Nanobody edits at the edge of a bacterial toxin

The starting design was a nanobody whose CDR3 loop lay along a strand of its target, the toxin component of a bacterial toxin-antitoxin system. All structures and outcomes described here come from computation rather than measurement, and real binding may differ.

Target sequence: MEFEFDSNKSAINKTKHGIDFIEAQKLWTDVNRIEISARTEDEARFLVIAKIADKHWSGVITYRNDKIRIISVRRSRNEEVKIYES

Starting design: EVQLVESGGGLVQAGGSLRLSCAASGFTASIIARTWYRQAPGKEREWVAAITSGGSIDYADSVKGRFTISRDNSKNTVYLQMNSLKPEDTAVYYCNVITRSPGLGRKLYWGQGTQVTVSS

In silico complex, binder last:
């Protein structure tokens, strides 16, 4: 499993949400992670909801050339936690 | 290409009944849950009813006793029978499906929705 991301966006994400895109890769160690596709025109985007320790995180990603491109990551909203736990 | 298509919505008078259908096609991974949600204008999307692959069924308190979820696995379709409809049941109704693939986690898919309007 290979990841890619914009390093400037990763640093901004750490400041804003408390997690950078290196740490966010731990979401893919959660075997119960849930991926939700979004309707998009040219490039499909997905919301991944997963746990790191006891915290739920939601990441926006796309797939490029067999790599996972991480676009943003934040704490999960209440409705997203409910989807993950259902 | 996976698809979820809701149908059966419409306009009905209070006290009436409607049966919604959600047909699933193009799925290769195991479907583990099928769920109905609804969203009224200006409100958040609300969970309504669910049925798991093992046959477990649950309902929101607001619809319990009036709505019945069921499935026909031969048609890959889930149904929502809605009886004793109230104006408060007016919403766009969405189905979703959760799949599981070993090693890849779960995926959730949404349908486009079908409008239900209950007039007083």
């Amino acid at each position: 499993m290979e990841f890619e991301f914009d390093s400037n966006k990763s640093a901004i994400n750490k400041t804003k949400h408390g997690i950078d895109f290196i740490e966010a890769q731990k979401l893919w160690t959660d075997v119960n992670r849930i991926e939700i596709s979004a309707r998009t025109e040219d490039e499909a985007r997905f919301l991944v909801i997963a746990k790191i320790a006891d915290k739920h995180w939601s990441g926006v990603i796309t797939y490029r050339n067999d790599k996972i491109r991480i676009i943003s990551v934040r704490r999960s909203r209440n409705e997203e936690v409910k989807i993950y736990e259902s | 290409e996976v698809q979820l298509v809701e149908s059966g919505g419409g306009l009905v008078q209070a006290g009436g009944s409607l049966r919604l259908s959600c047909a699933a096609s193009g799925f290769t991974a195991s479907i583990i849950a099928r769920t109905w949600y609804r969203q009224a204008p200006g409100k958040e999307r609300e969970w309504v009813a669910a049925i798991t692959s093992g046959g477990s069924i649950d309902y929101a308190d607001s619809v319990k006793g009036r709505f019945t979820i069921s499935r026909d696995n031969s048609k890959n379709t889930v149904y929502l029978q809605m009886n004793s409809l109230k104006p408060e049941d007016t919403a766009v109704y969405y189905c979703n499906v959760i799949t599981r693939s070993p090693g890849l986690g779960r995926k959730l898919y949404w349908g486009q929705g079908t409008q239900v309007t209950v007039s007083s």

Residues are numbered sequentially along each chain, not by an antibody scheme. The binder's Arg106 made backbone-to-backbone hydrogen bonds with target Arg33 and Glu35, hydrogen-bonded to the backbone of target Asn32 and Tyr84, and packed against target Ile34. Binder Leu108 also paired its backbone with Glu35 and lay against target Ile34 and Ile36. Nearby, binder Ile98 touched Ile34, Lys107 rested on Glu35, and Arg100 hydrogen-bonded to Asn32. Edits were always made to the binder, and each candidate was built from the running best and compared with it.

The first candidate had arginine in place of Ala33, leucine in place of Ile98 and methionine in place of Gly105. Ala33, in CDR1, had made no lasting contact, Ile98 had packed on target Ile34, and Gly105 had grazed target Val31 and Arg33. Carrying these edits, the binder was predicted to interact more strongly, and it became the running best. Its new arginine lay against target Ser86 and hydrogen-bonded to that residue's backbone, Leu98 kept the Ile34 contact, and Met105 rested on Glu35, where Lys107 lost its packing. Leu108 exchanged target Ile34 for Ile83. The reach toward the target's C-terminus may have helped, but no edit could be credited alone.

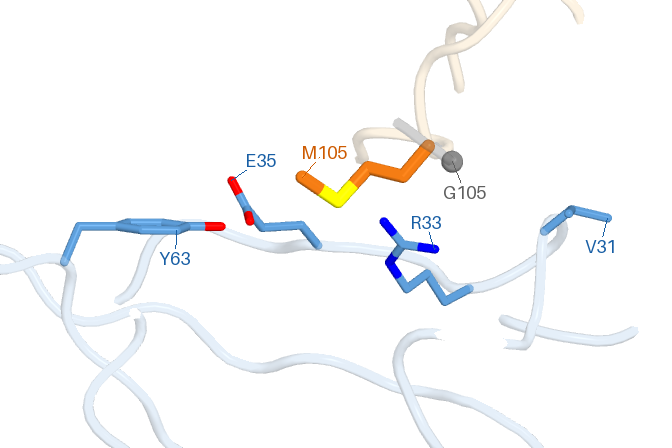
Methionine (orange) in place of Gly105 (gray), with target Val31, Arg33, Glu35 and Tyr63 in blue. Each close-up shows one of several predicted models, with close polar atoms joined by dashes; the text follows the consensus of the predictions, so the two can differ.

The second candidate had glutamate in place of Arg100, lysine in place of Arg106 and valine in place of Leu108. The arginines had hydrogen-bonded to target Asn32, with Arg106 also reaching Tyr84, while Leu108 had covered target Ile36 and Ile83. Following these edits, the binder was expected to bind far more weakly. It could not be placed reliably on the target. Lost hydrogen-bond donors and a shorter hydrophobic side chain were both plausible causes.

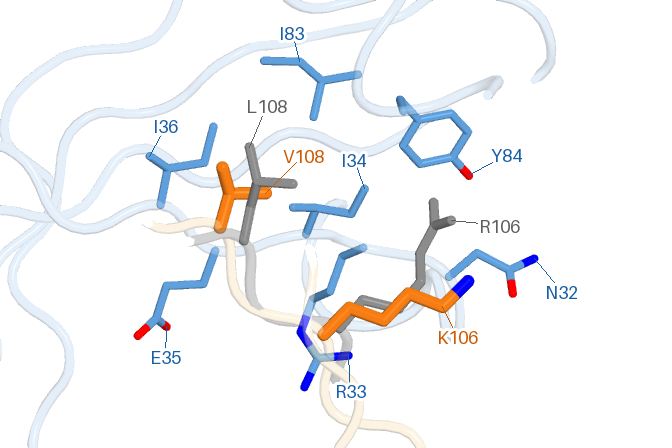
Lysine in place of Arg106 and valine in place of Leu108, with target Asn32 to Ile36, Ile83 and Tyr84.

The third candidate had phenylalanine in place of Leu98, which had packed against target Ile34. Applied to this binder, the edit was predicted to be severely detrimental, and no dependable binding geometry emerged. Since both residues are hydrophobic, the likely problem was shape, with a rigid ring fitting poorly where leucine and isoleucine had sat.

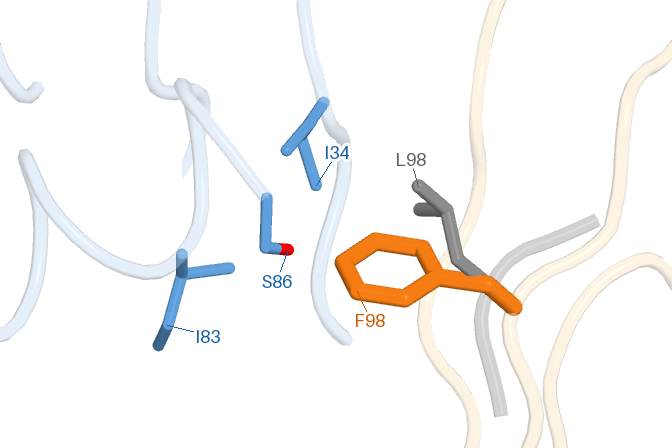
Phenylalanine in place of Leu98, with target Ile34, Ile83 and Ser86.

The fourth candidate had aspartate in place of Leu98 and serine in place of Arg106, both of which had touched target Ile34. Predicted affinity was heavily compromised, and the complex was left uncertain. A charge beside an isoleucine is usually costly, and serine was probably too short to reach the backbone of target Tyr84.

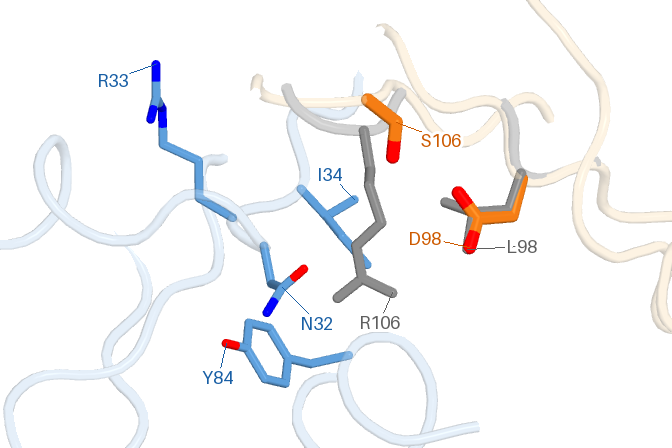
Serine in place of Arg106 and aspartate in place of Leu98, overlaid on the earlier pose with target Asn32, Ile34 and Tyr84.

The fifth candidate had leucine in place of Arg33, serine in place of Leu98 and tyrosine in place of Arg106. These positions had contacted target Ser86, Ile34 and the stretch from Asn32 to Glu35, respectively. With these edits, the modelled interaction was much weaker than that of the running best, and no trustworthy arrangement was found. Leucine's side chain cannot hydrogen-bond and serine offers little hydrophobic surface, though the three effects could not be separated.

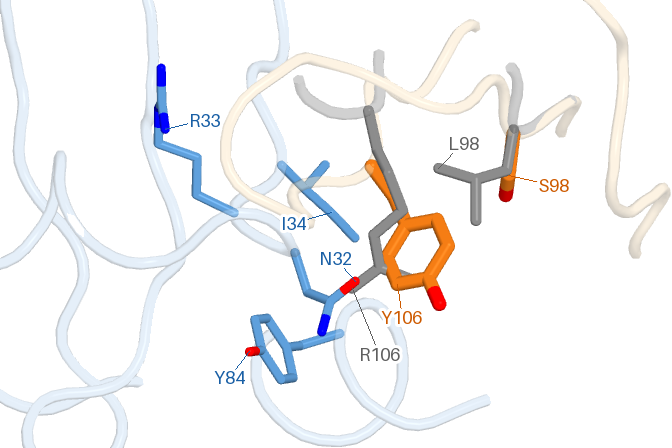
Tyrosine in place of Arg106 and serine in place of Leu98, overlaid on the earlier pose with target Asn32, Ile34 and Tyr84.

The sixth candidate had glutamate in place of Arg33, threonine in place of Ser101 and glycine in place of Met105. The arginine had held target Ser86, the serine had made no steady contact, and the methionine had rested on target Glu35. After these edits, the binder was predicted to bind far more weakly. It shifted on the target, neither Glu33 nor Thr101 made a lasting contact, Gly105 only brushed target Val31 and Arg33, and Leu108 left target Ile83. Glutamate cannot donate a hydrogen bond to a backbone oxygen, which may explain the release of Ser86.

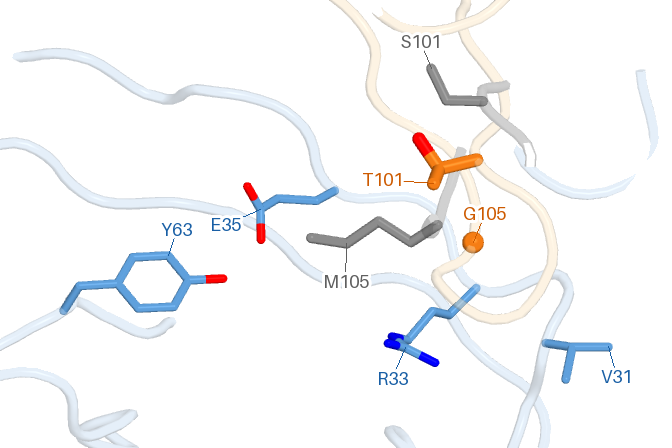
Glycine in place of Met105 and threonine in place of Ser101, with target Val31, Arg33, Glu35 and Tyr63.

The seventh candidate had phenylalanine in place of both Arg33 and Arg100, and glycine in place of Met105. The old residues had contacted target Ser86, Asn32 and Glu35, in that order. The combination was computed to be very harmful to binding, and the binder's position became unclear. Rings unable to supply the arginines' hydrogen bonds were a possible reason.

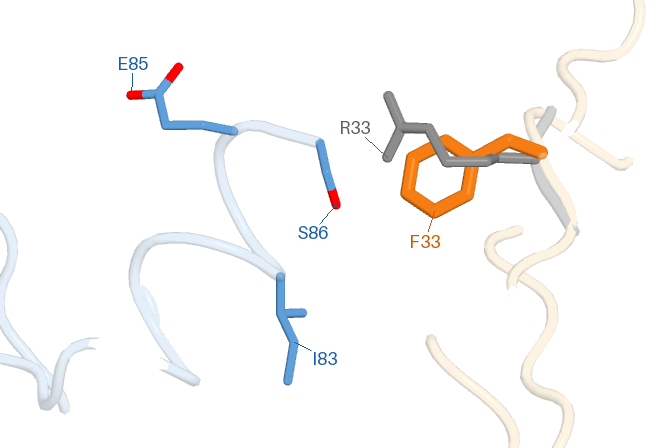
Phenylalanine in place of binder Arg33, overlaid on the earlier pose with target Ile83, Glu85 and Ser86.

The eighth candidate had serine in place of Lys107, which had lightly touched target Glu35, and phenylalanine in place of Leu108, which had packed on target Ile36 and Ile83. Expected affinity fell sharply, with no credible docking. The ring may have crowded the isoleucines, although a positive charge near Glu35 had also gone.

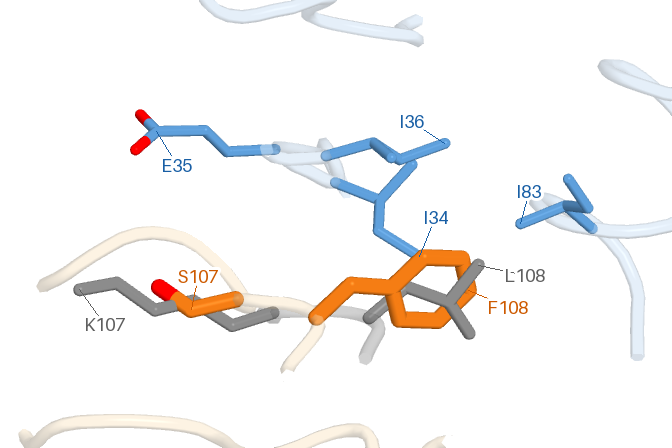
Phenylalanine in place of Leu108 and serine in place of Lys107, with target Ile34, Glu35, Ile36 and Ile83.

The ninth candidate had isoleucine in place of Leu108, the residue that paired with the backbone of target Glu35 and covered Ile36 and Ile83. Carrying this edit, the binder was predicted to interact far more weakly, and it could not be positioned with confidence. The two side chains are isomers, but isoleucine branches closer to the backbone. This suggested that the site needed leucine's particular shape as well as its hydrophobicity.

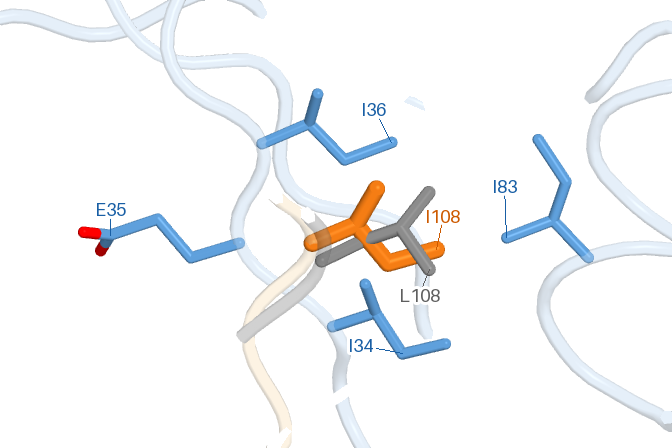
Isoleucine in place of Leu108, with target Ile34, Glu35, Ile36 and Ile83.

The tenth candidate had lysine in place of Arg33, methionine in place of Leu98 and asparagine in place of Arg106. Those residues had engaged target Ser86, Ile34, and the backbone of Asn32 and Tyr84, respectively. Following these edits, modelled binding was much weaker, and the interface was undefined. The first two edits conserved charge or hydrophobicity, so suspicion fell on asparagine's short reach, without proof.

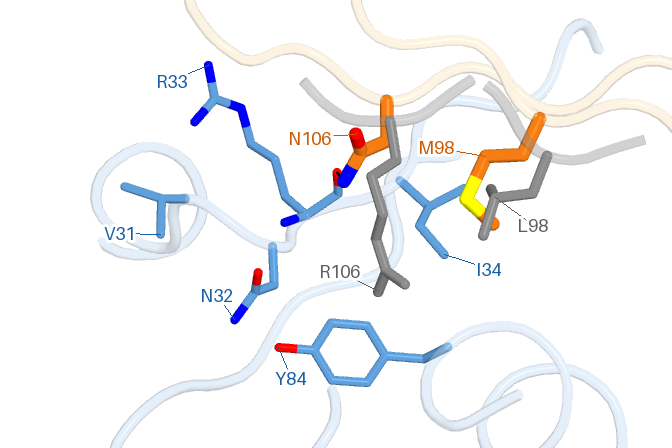
Asparagine in place of Arg106 and methionine in place of Leu98, with target Val31 to Ile34 and Tyr84.

The eleventh candidate had threonine in place of Ile32, a CDR1 residue with no steady target contact. Applied to this binder, the edit was predicted to be beneficial, and it was carried forward in a new running best. Thr32 made no steady contact either, so the contacts did not explain the gain. An indirect effect on the loop holding the binder's Arg33 was conceivable.

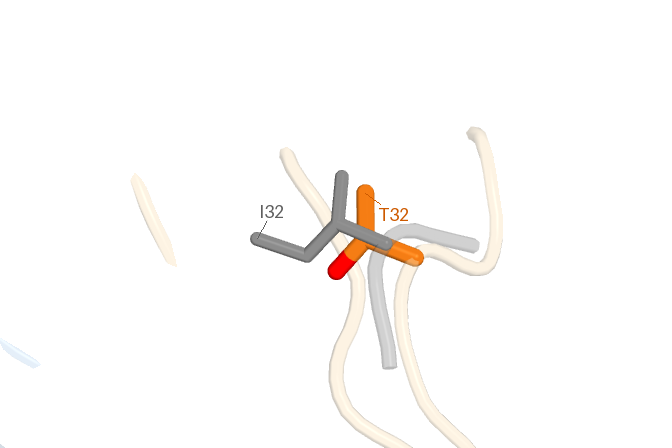
Threonine in place of Ile32, with no target residue near enough to be drawn.

The twelfth candidate had phenylalanine in place of Leu104, asparagine in place of Arg106 and glutamate in place of Leu108. Leu104 had made no lasting contact, while the other two had paired with the target strand and packed on its isoleucines. Computed affinity was badly compromised, and no reliable complex resulted. Besides the loss of arginine's reach, a carboxylate would probably have been unwelcome against target Ile36 and Ile83.

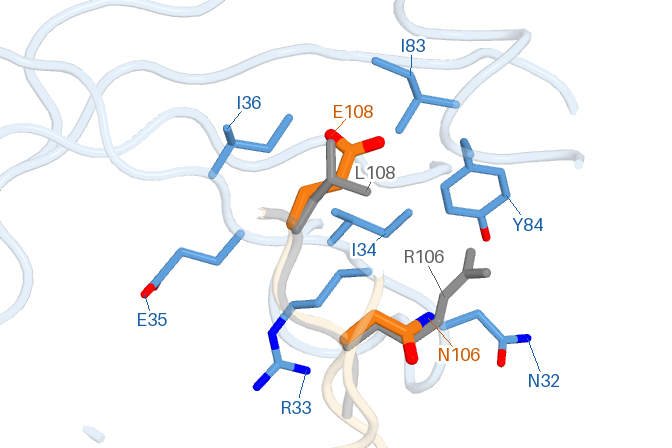
Asparagine in place of Arg106 and glutamate in place of Leu108, overlaid on the earlier pose with target Asn32 to Ile36, Ile83 and Tyr84.

The thirteenth candidate had valine in place of Leu104, which had no steady contact, and alanine in place of Met105, which by then only grazed target Val31 and Arg33. With these edits, the predicted interaction was stronger, and this design became the running best. Val104 still made no lasting contact, while Ala105 packed against target Arg33. A compact side chain may have let the loop settle against the strand.

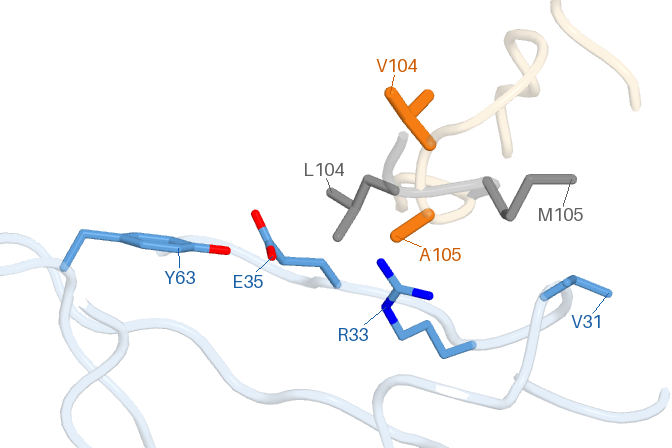
Alanine in place of Met105 and valine in place of Leu104, with target Val31, Arg33, Glu35 and Tyr63.

The fourteenth candidate had asparagine in place of Leu98 and alanine in place of Arg106, the two residues packed against target Ile34. After these edits, the binder was expected to bind far more weakly, and its placement was doubtful. Alanine could still pair through its backbone in principle, so the result hinted that the side chains around Ile34 mattered too.

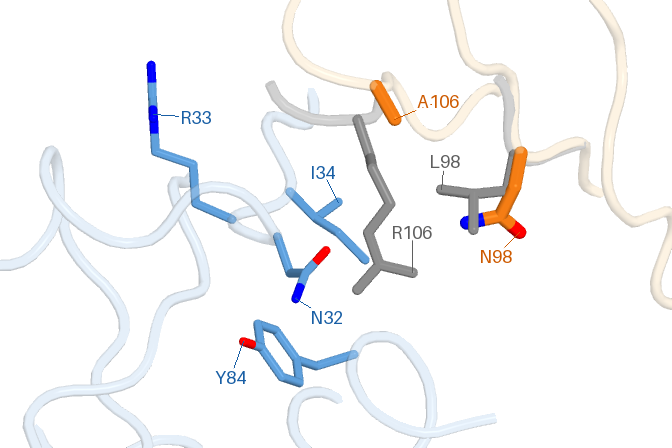
Alanine in place of Arg106 and asparagine in place of Leu98, overlaid on the earlier pose with target Asn32, Ile34 and Tyr84.

The fifteenth candidate had glutamine in place of Arg33, valine in place of Arg106 and tyrosine in place of Leu108. The binder's Arg33 had by then hydrogen-bonded to the backbone of both target Ile83 and Ser86, and the other two had gripped the strand. These edits were predicted to be highly detrimental, leaving no convincing bound structure. Shorter side chains at the arginine positions or a bulky ring at 108 could each have contributed.

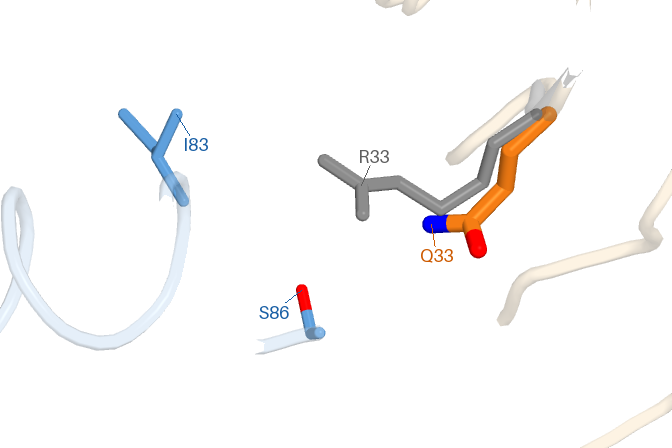
Glutamine in place of binder Arg33, overlaid on the earlier pose with target Ile83 and Ser86.

The sixteenth candidate had isoleucine in place of both Leu98 and Leu108, and lysine in place of Arg100. The leucines had covered target Ile34, Ile36 and Ile83, and the arginine had hydrogen-bonded to target Asn32 and the backbone of Val31. Predicted affinity dropped steeply, and the docking was unresolved. Ile98 had been accommodated in the starting design, whereas Ile108 alone had caused a similar loss, making it the likeliest cause.

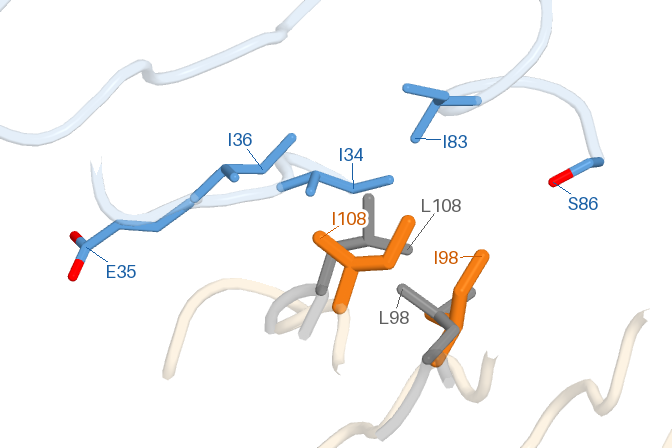
Isoleucine in place of Leu108 and Leu98, with target Ile34, Glu35, Ile36, Ile83 and Ser86.

The seventeenth candidate had methionine in place of Ala105, which had packed against target Arg33. Carrying this edit, the binder formed a weaker modelled interaction than the running best. Met105 lay on target Glu35 instead, and a salt bridge between binder Lys107 and that glutamate disappeared. This single reversal suggested that alanine had contributed to the thirteenth candidate's gain, perhaps by fitting more closely and leaving Glu35 uncrowded.

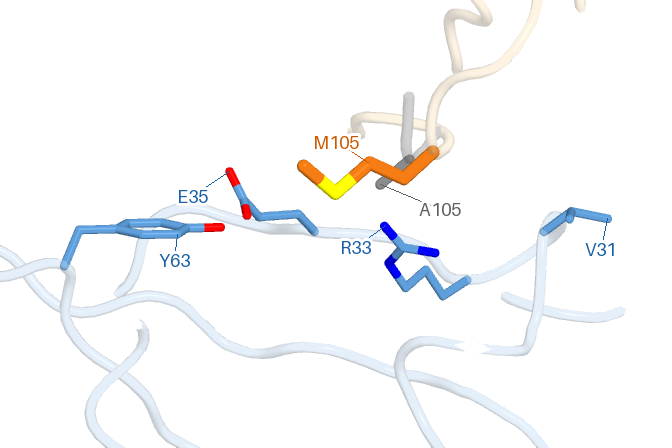
Methionine in place of Ala105, with target Val31, Arg33, Glu35 and Tyr63.

The eighteenth candidate had leucine in place of Val104, which had made no steady contact. Following this edit, the binder was predicted to bind about as strongly as before, and the running best stayed unchanged. Leu104 merely brushed target Val31, consistent with a peripheral position. The Lys107 salt bridge vanished here too, so its loss alone probably did not explain methionine's cost at 105.

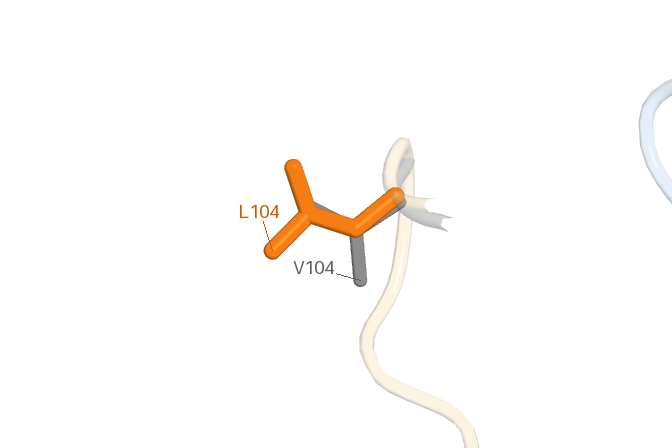
Leucine in place of Val104, with no target residue close enough to be shown.

The overall best was the thirteenth candidate, which differed from the start by Thr32, Arg33, Leu98, Val104 and Ala105. It was predicted to bind far better than the starting design, although confidence in its interface was only moderate.

Final design: EVQLVESGGGLVQAGGSLRLSCAASGFTASITRRTWYRQAPGKEREWVAAITSGGSIDYADSVKGRFTISRDNSKNTVYLQMNSLKPEDTAVYYCNVLTRSPGVARKLYWGQGTQVTVSS

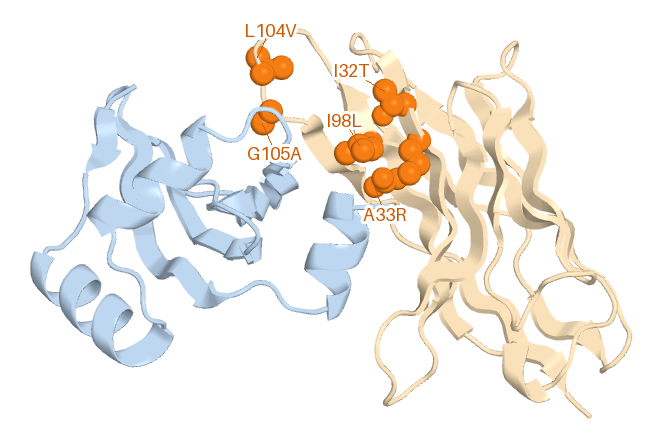
The final complex, with the target pale blue, the binder pale orange and the side chains that differ from the start as orange spheres.

For this target, the predictions favored a CDR3 that paired its backbone with target Arg33 and Glu35 and covered the nearby isoleucines. The clearest preferences were leucine at binder position 108, against target Ile36 and Ile83, and an aliphatic residue such as leucine at 98, against target Ile34. Even isoleucine at 108 or phenylalanine at 98 was enough to disrupt the predicted complex.

They also favored long hydrogen-bond donors around that patch: arginine at binder position 106 for target Asn32 and Tyr84, at 100 for Val31 and Asn32, and at 33 for Ile83 and Ser86. Every candidate that replaced one fared much worse, although none of these arginines was changed alone. Binder Lys107 formed an apparently dispensable salt bridge with target Glu35. In the framework, Arg45 formed one with target Glu79 and Trp47 packed on target Lys82, but neither was tested.

Elsewhere, the predictions preferred alanine to methionine at binder position 105 and threonine to isoleucine at 32, and accepted valine or leucine at 104. They argued against rings or charges at 98 and 108, against giving up the arginines, and against assuming that a chemically similar side chain would fit.